The binder covers a surface of a bacterial retron-type RNA-directed DNA polymerase where leucine-rich helices meet loops and strands carrying prolines and positively charged side chains. The structures and binding outcomes described here were all computed, not measured.

Target sequence: MQTQGNRKIWYSLYGRMLERPRLEAAFRKVKAANGAPGVDGVSVKAFADRLAEQLDVLVKELKDKSYRPLPVLRVEIPKDGGGVRKLGIPSVRDRVVQQALLDILNPILTPLKKA

Starting minibinder, 94 residues: DPNVITEDDAEELMTLLVAPSKYGTLEAFLKAAARLLKKYGKSKDDDIRRMVRLVLVFAIQYKGLSINYDKFEKIDFAKYSEDEIVEILKELIQ

Co-folded model of the target and the binder:
Amino acid sequence: MQTQGNRKIWYSLYGRMLERPRLEAAFRKVKAANGAPGVDGVSVKAFADRLAEQLDVLVKELKDKSYRPLPVLRVEIPKDGGGVRKLGIPSVRDRVVQQALLDILNPILTPLKKA
Amino acid sequence: DPNVITEDDAEELMTLLVAPSKYGTLEAFLKAAARLLKKYGKSKDDDIRRMVRLVLVFAIQYKGLSINYDKFEKIDFAKYSEDEIVEILKELIQ
């Protein structure tokens, strides 16, 4: 917990989330985790190939409050021992926003080296 | 104070998002979400209201569920009890 040194940051969390370097850092984590595409069919590789454009769109949508999460893609995979596991796969762009929120909510996050 | 996300509430938002199994049941998960929606629904800071709602949409999606975002976005959660919010969330989840 970083209450005294970071109290003002908690008041401005949304504004910090939409900063371009935070979204870039969030994408690096999404890329490392590497998951399947969601309902929009855009893979991690496809997102990365147009990263600057994709992040500019996200920043704009977050700033003007038009960003809307897409539904998850529901899939079933077999379990060991029978049955299925049901998964909801978010789009890559939604995973980037989600990761940016996680990065801001985690009280042990190191100060940004690339502020 | 709904204009400041506390450390305990930030930790619970994270738990809902990355470790929902700690709640044990969908009911317990939704009850924790309802508390946060009600508390931060009172905030005068639009960015806080928006951020809390987005985290909870993503937490619901992480459980493999979809929520009617158009209806979810328009609800003033501050005017409902936590139990009422749980029932609203159940109706919005697809």

In the starting model, the binder's third helix lay across the middle of this surface, from target Tyr14 and Lys65 past Leu101 and Pro69 to Val72. Its first helix reached target Trp10, Leu102 and Leu105, while its fourth lay beside target Arg68. Each candidate was made from the best design so far and compared with it, and all substitutions refer to the binder.

## Candidate 1: D47I

D47I reduced predicted binding. In the binder's third helix, Asp47 had rested against target Tyr14 and formed a salt bridge with target Lys65, whereas isoleucine touched target Tyr11 instead. A hydrocarbon side chain cannot pair with lysine's charge, which probably contributed to the loss. The bridge from binder Glu73 to target Arg68 also disappeared.

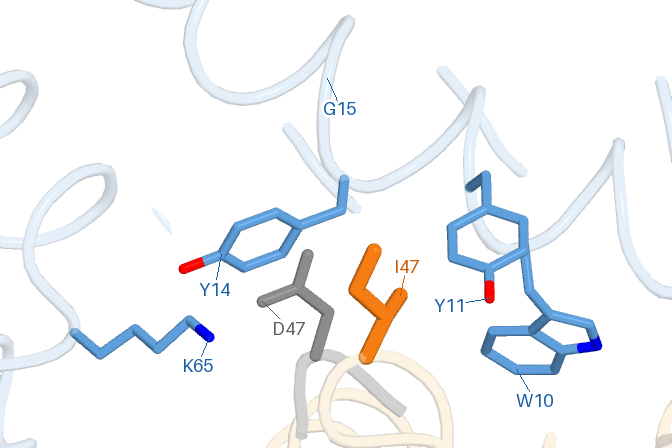
D47I near target Tyr11, Tyr14 and Lys65, with the old side chain gray, the new one orange and target residues blue. The close-ups each come from a single predicted structure, whose polar contacts are dashed; only those that persist from model to model count as bonds in the text.

## Candidate 2: V4Y, Q61E, E73V

Together, V4Y, Q61E and E73V gave a poorer predicted binder. Loop residue 4 shifted from target Tyr11 to Trp10, and Val73 gave up the salt bridge to target Arg68. Binder Glu61 stayed against target Val72 but lost the hydrogen bond to the Leu70 backbone, plausibly because a carboxylate lacks glutamine's donor group. The separate costs could not be distinguished.

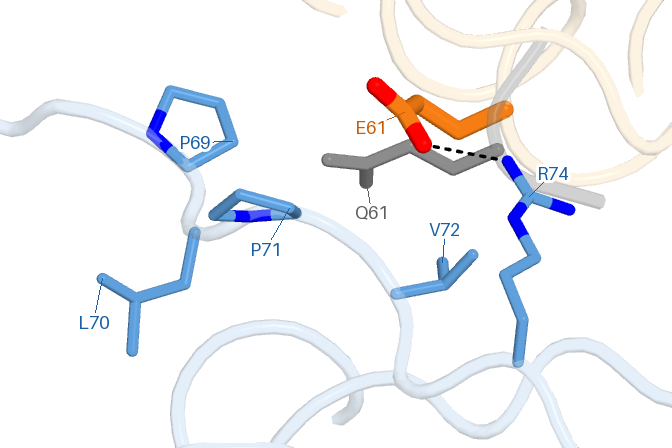
Q61E beside target Pro69, Leu70, Pro71, Val72 and Arg74.

## Candidate 3: M14V, R50D, L54A

The combination of M14V, R50D and L54A was predicted to be severely damaging. The binder could no longer be placed reliably on the target, leaving no new contacts to interpret. Previously, its Met14 had touched target Leu105 and Asn106, its Arg50 target Tyr14 and Lys65, and its Leu54 target Tyr67 and Pro69. Shortening all three may have removed too much packing at once.

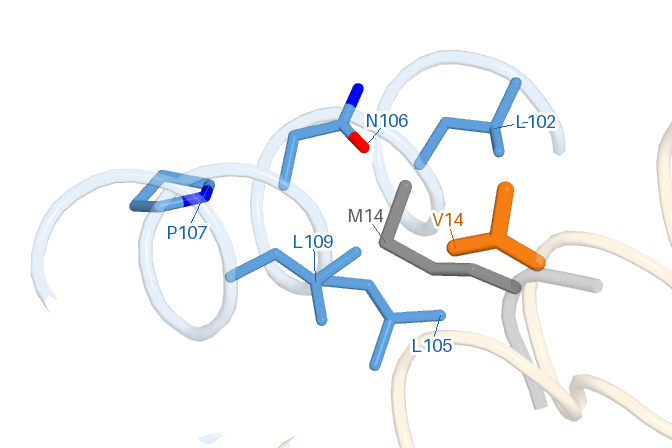
M14V with target Leu102, Leu105, Asn106, Pro107 and Leu109.

## Candidate 4: A10F

Predicted binding was essentially unchanged by A10F. In the first helix, alanine had touched only target Trp10, while phenylalanine also reached target Leu13 and Leu105. Binder Val18 lost contact with target Leu102, however, which may have offset the added packing. The substitution was not kept.

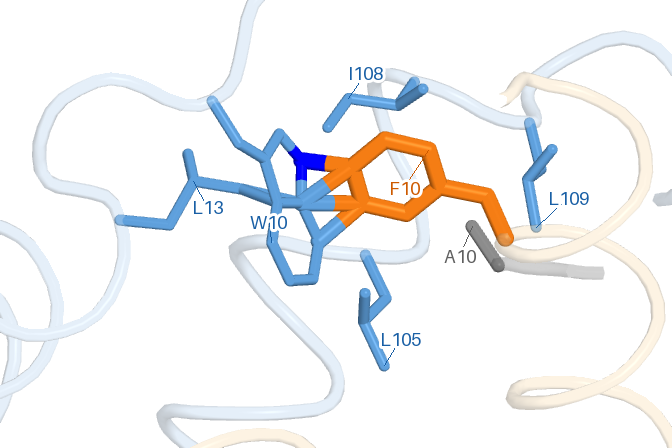
A10F among target Trp10, Leu13 and Leu105.

## Candidate 5: V4L

V4L was predicted to be tolerated, without benefit. Valine had leaned on target Tyr11, whereas leucine only grazed target Arg7, suggesting that the original loop contact mattered little. The starting sequence remained the best design so far.

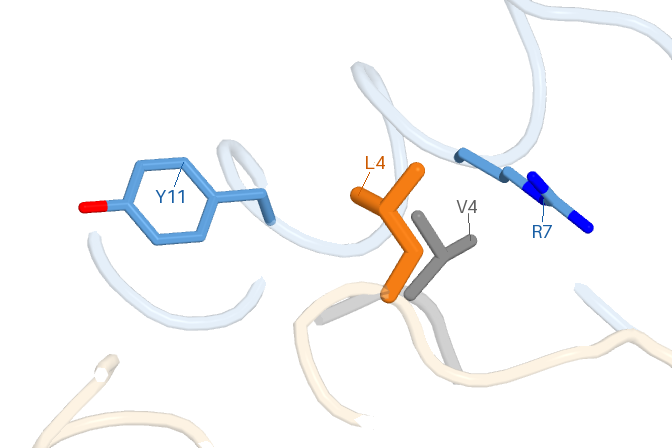
V4L near target Arg7 and Tyr11.

## Candidate 6: R50F

R50F greatly improved predicted binding and was carried forward. Like arginine, phenylalanine at this third-helix position lay against target Tyr14 and Lys65. Nearby, binder Met51 gained contact with target Tyr14, while binder Ala10 left target Trp10. With the partners of residue 50 unchanged, chemistry is the likely explanation: an aromatic ring can cover tyrosine and the hydrocarbon stem of lysine without bringing two positive charges together.

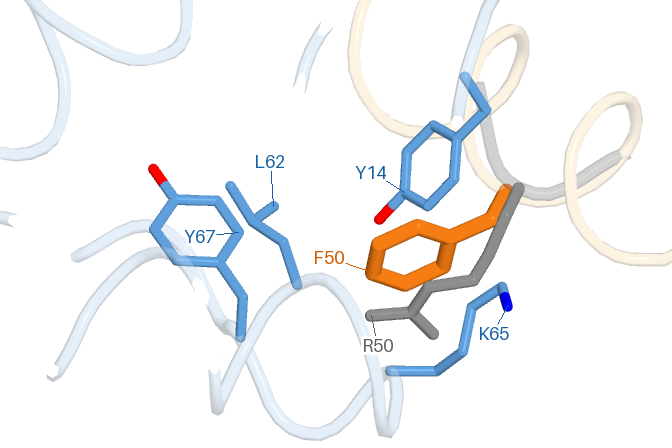
R50F with target Tyr14, Leu62, Lys65 and Tyr67.

## Candidate 7: D47Q

D47Q was computed to be unfavorable. Glutamine still touched target Tyr14 and Lys65, but its neutral amide could not reproduce aspartate's salt bridge. Taken with D47I, this suggests that the negative charge mattered here, and that polarity or packing alone could not replace it.

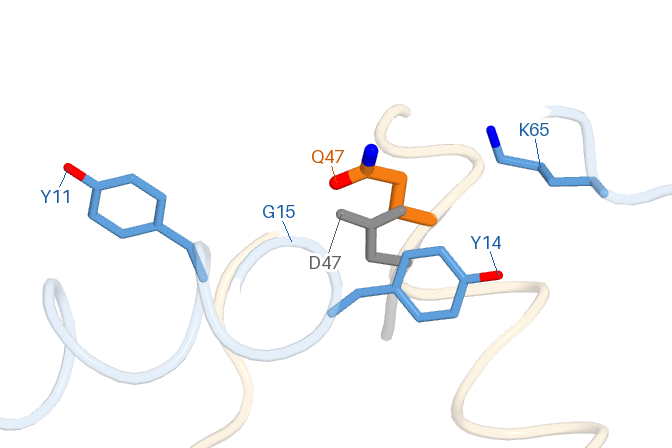
D47Q beside target Tyr11, Tyr14, Gly15 and Lys65.

## Candidate 8: E73P

E73P left predicted binding about where it was and was not retained. Glu73, in the binder's fourth helix, had paired with target Arg68, whereas proline made no lasting contact with the target. That salt bridge appeared dispensable, perhaps because binder Asp70 engaged the same arginine.

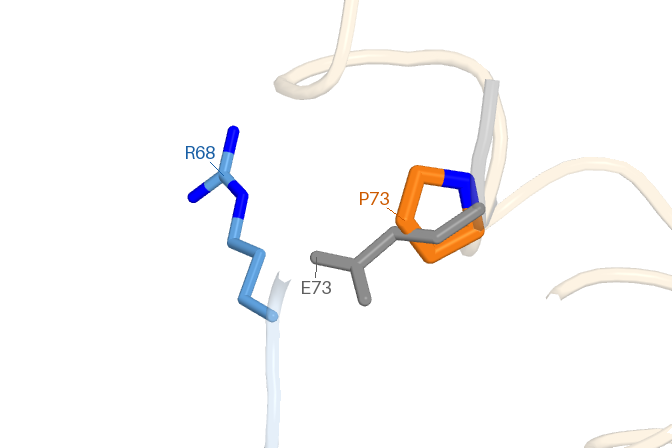
E73P and target Arg68.

## Candidate 9: M14Y, V18N, S66N

M14Y, V18N and S66N were jointly predicted to be advantageous, and all three joined R50F in the best design so far. In the first helix, binder Tyr14 kept methionine's contacts with target Leu102, Leu105 and Asn106 and added Pro107. Binder Asn18 touched target Leu102 as valine had.

Loop residue Ser66 had only brushed target Arg74, but asparagine settled against target Pro71 and Val72 and hydrogen-bonded to the Val72 backbone. Binder Gln94 also gained a backbone hydrogen bond with target Arg74. Broader packing or better loop anchoring could explain the gain, but no single substitution can be credited.

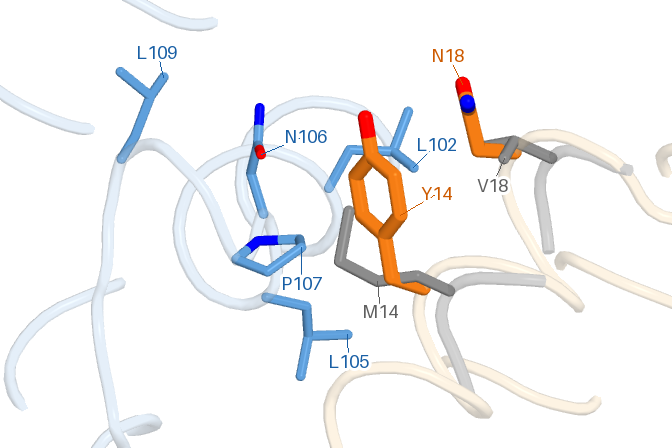
M14Y and V18N along target Leu102, Leu105, Asn106 and Pro107.

## Candidate 10: F50E, V55I, F58Y

As a set, F50E, V55I and F58Y were expected to hurt binding. Binder Glu50 stayed against target Tyr14 and Lys65, and Ile55 kept target Leu101 but lost Leu105. Binder Tyr58 retained phenylalanine's contacts and added a hydrogen bond to target Tyr67. Removing the ring at 50 or burying a hydroxyl at 58 could have been costly, though the contacts do not single out a cause.

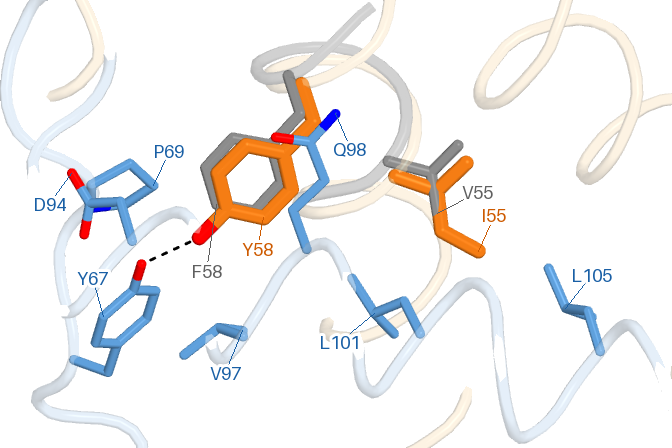
F58Y and V55I among target Tyr67, Pro69, Val97, Gln98, Leu101 and Leu105.

## Candidate 11: Y14R, L54M, F58L

Predicted binding was reduced by Y14R, L54M and F58L together. Binder Arg14 hydrogen-bonded to the backbone of target Leu102 but lost Pro107, while Met54 preserved the contacts with target Tyr67 and Pro69. Binder Leu58 kept target Pro69, Val97 and Gln98 but no longer reached Tyr67 or Leu101. Incomplete filling of this central patch is one plausible reason.

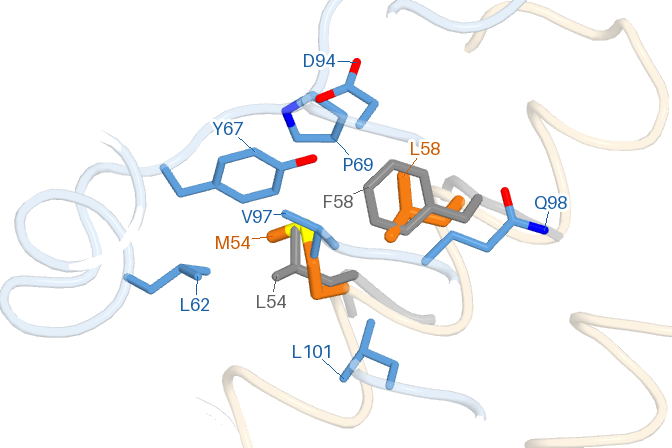
F58L and L54M with target Tyr67, Pro69, Val97, Gln98 and Leu101.

## Candidate 12: Y14Q

On its own, Y14Q was computed to be roughly neutral and was not adopted. Glutamine touched target Leu105 and hydrogen-bonded to the Leu102 backbone, giving up tyrosine's contacts with target Asn106 and Pro107. The new bond may have compensated for lost packing, so a ring did not seem essential here.

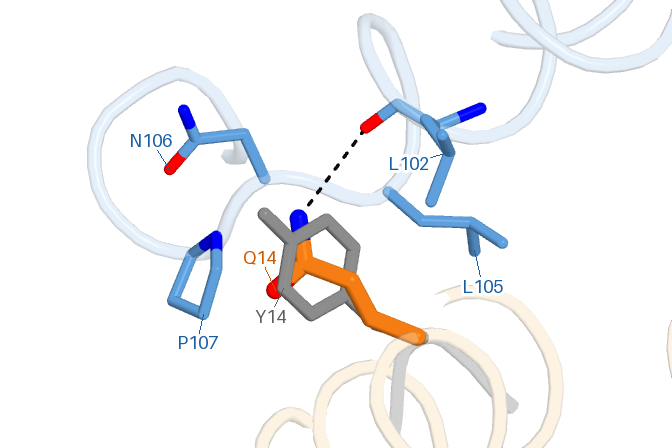
Y14Q beside target Leu102, Leu105, Asn106 and Pro107.

## Candidate 13: L13W, F58D, Q94E

The candidate carrying L13W, F58D and Q94E was a poorer predicted binder. Binder Trp13 touched target Leu105 as leucine had, and Glu94 lost the backbone hydrogen bond with target Arg74. Of phenylalanine's target partners, Asp58 retained only Gln98. A short, charged side chain probably suited this largely nonpolar patch badly, although its effect was not isolated.

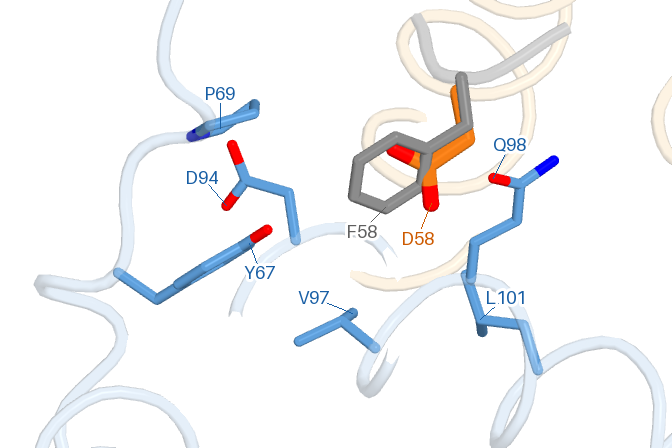
F58D among target Tyr67, Pro69, Asp94, Val97, Gln98 and Leu101.

## Candidate 14: E7Q, Y14W, D47P

Combining E7Q, Y14W and D47P was predicted to be damaging. Binder residue 7 went from skimming target Leu112 and Lys113 to resting on Ile9 and Leu112, and Trp14 kept tyrosine's partners. Binder Pro47 still touched target Tyr14 but lost the bridge to Lys65. That loss fits the earlier results at 47, and proline may also have strained the helix.

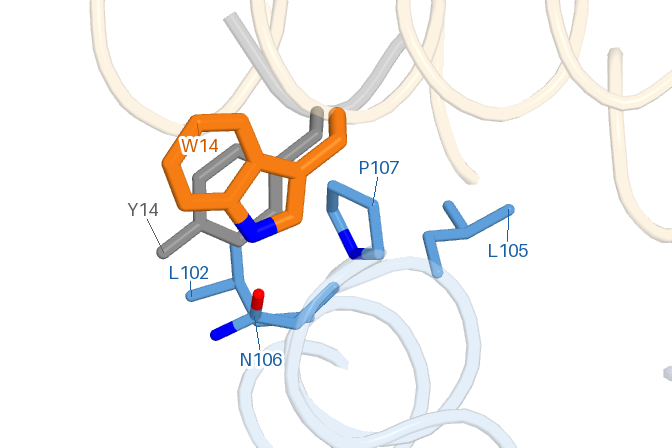
Y14W with target Leu102, Leu105, Asn106 and Pro107.

## Candidate 15: Q94N

Q94N was expected neither to help nor to hurt, and glutamine stayed. At the binder's C-terminus, the backbone hydrogen bond with target Arg74 gave way to a glancing contact. Chain ends are often mobile, which may explain why the bond counted for little.

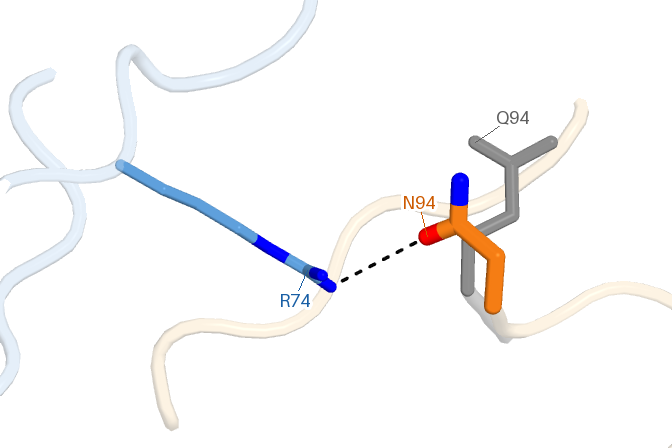
Q94N and target Arg74.

## Candidate 16: D70E

With D70E, predicted binding was about the same, so aspartate was retained. The longer glutamate lost the salt bridge to target Arg68 and found no stable partner, while binder Glu73 now lay against that arginine. As with E73P, one acidic neighbor may have been enough.

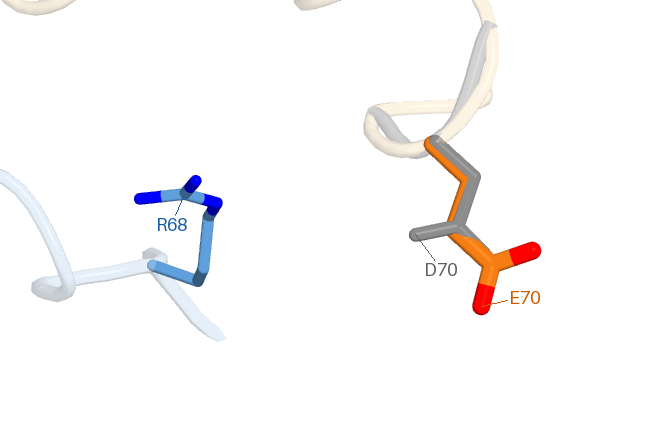
D70E and target Arg68.

## Candidate 17: Y14W, D47V, M51L

Y14W, D47V and M51L together were computed to be strongly unfavorable. Binder Trp14 exchanged target Pro107 for Leu109, and Val47 touched target Tyr11 and Tyr14 without bridging to Lys65. Binder Leu51 kept target Tyr14 but traded Leu13 and Leu101 for Trp10. Losing both the charge pair and methionine's reach between target helices may account for the large drop, but the contributions were not separated.

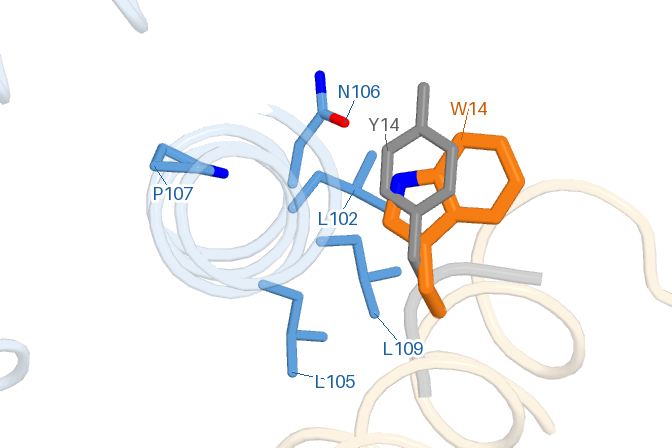
Y14W near target Leu102, Leu105, Asn106, Pro107 and Leu109.

## The resulting design

Candidate 9 was the best overall and a far better predicted binder than the start, with a confidently modelled interface. It carried M14Y, V18N, R50F and S66N.

Final sequence: DPNVITEDDAEELYTLLNAPSKYGTLEAFLKAAARLLKKYGKSKDDDIRFMVRLVLVFAIQYKGLNINYDKFEKIDFAKYSEDEIVEILKELIQ

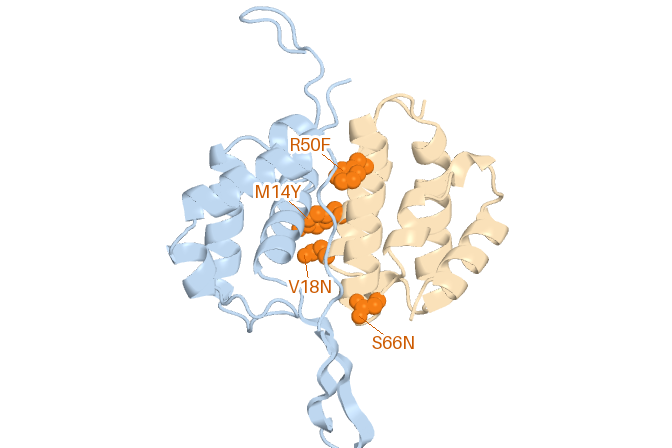
The final complex, with the target pale blue, the binder pale orange and side chains that differ from the start as orange spheres.

## What the target wants

The predictions most clearly favored two features of the binder's third helix, both supported by single substitutions: phenylalanine at 50 against target Tyr14 and Lys65, and aspartate at 47 pairing with that lysine. They also favored keeping hydrophobic Met51, Leu54, Val55 and Phe58 over the patch around target Tyr67, Pro69 and Leu101, although these positions changed only in combinations.

At the edges, the favored design used the amides of Gln61 and Asn66 to hydrogen-bond to the target backbone at Leu70 and Val72. Either tyrosine or glutamine served at binder position 14, and positions 4, 10, 70, 73 and 94 each tolerated a substitution without gain.

The predictions argued against removing the negative charge at 47 or returning arginine to 50. More tentatively, they disfavored a smaller or more polar residue at 58, an acid at 50, and shortening several packing side chains at once.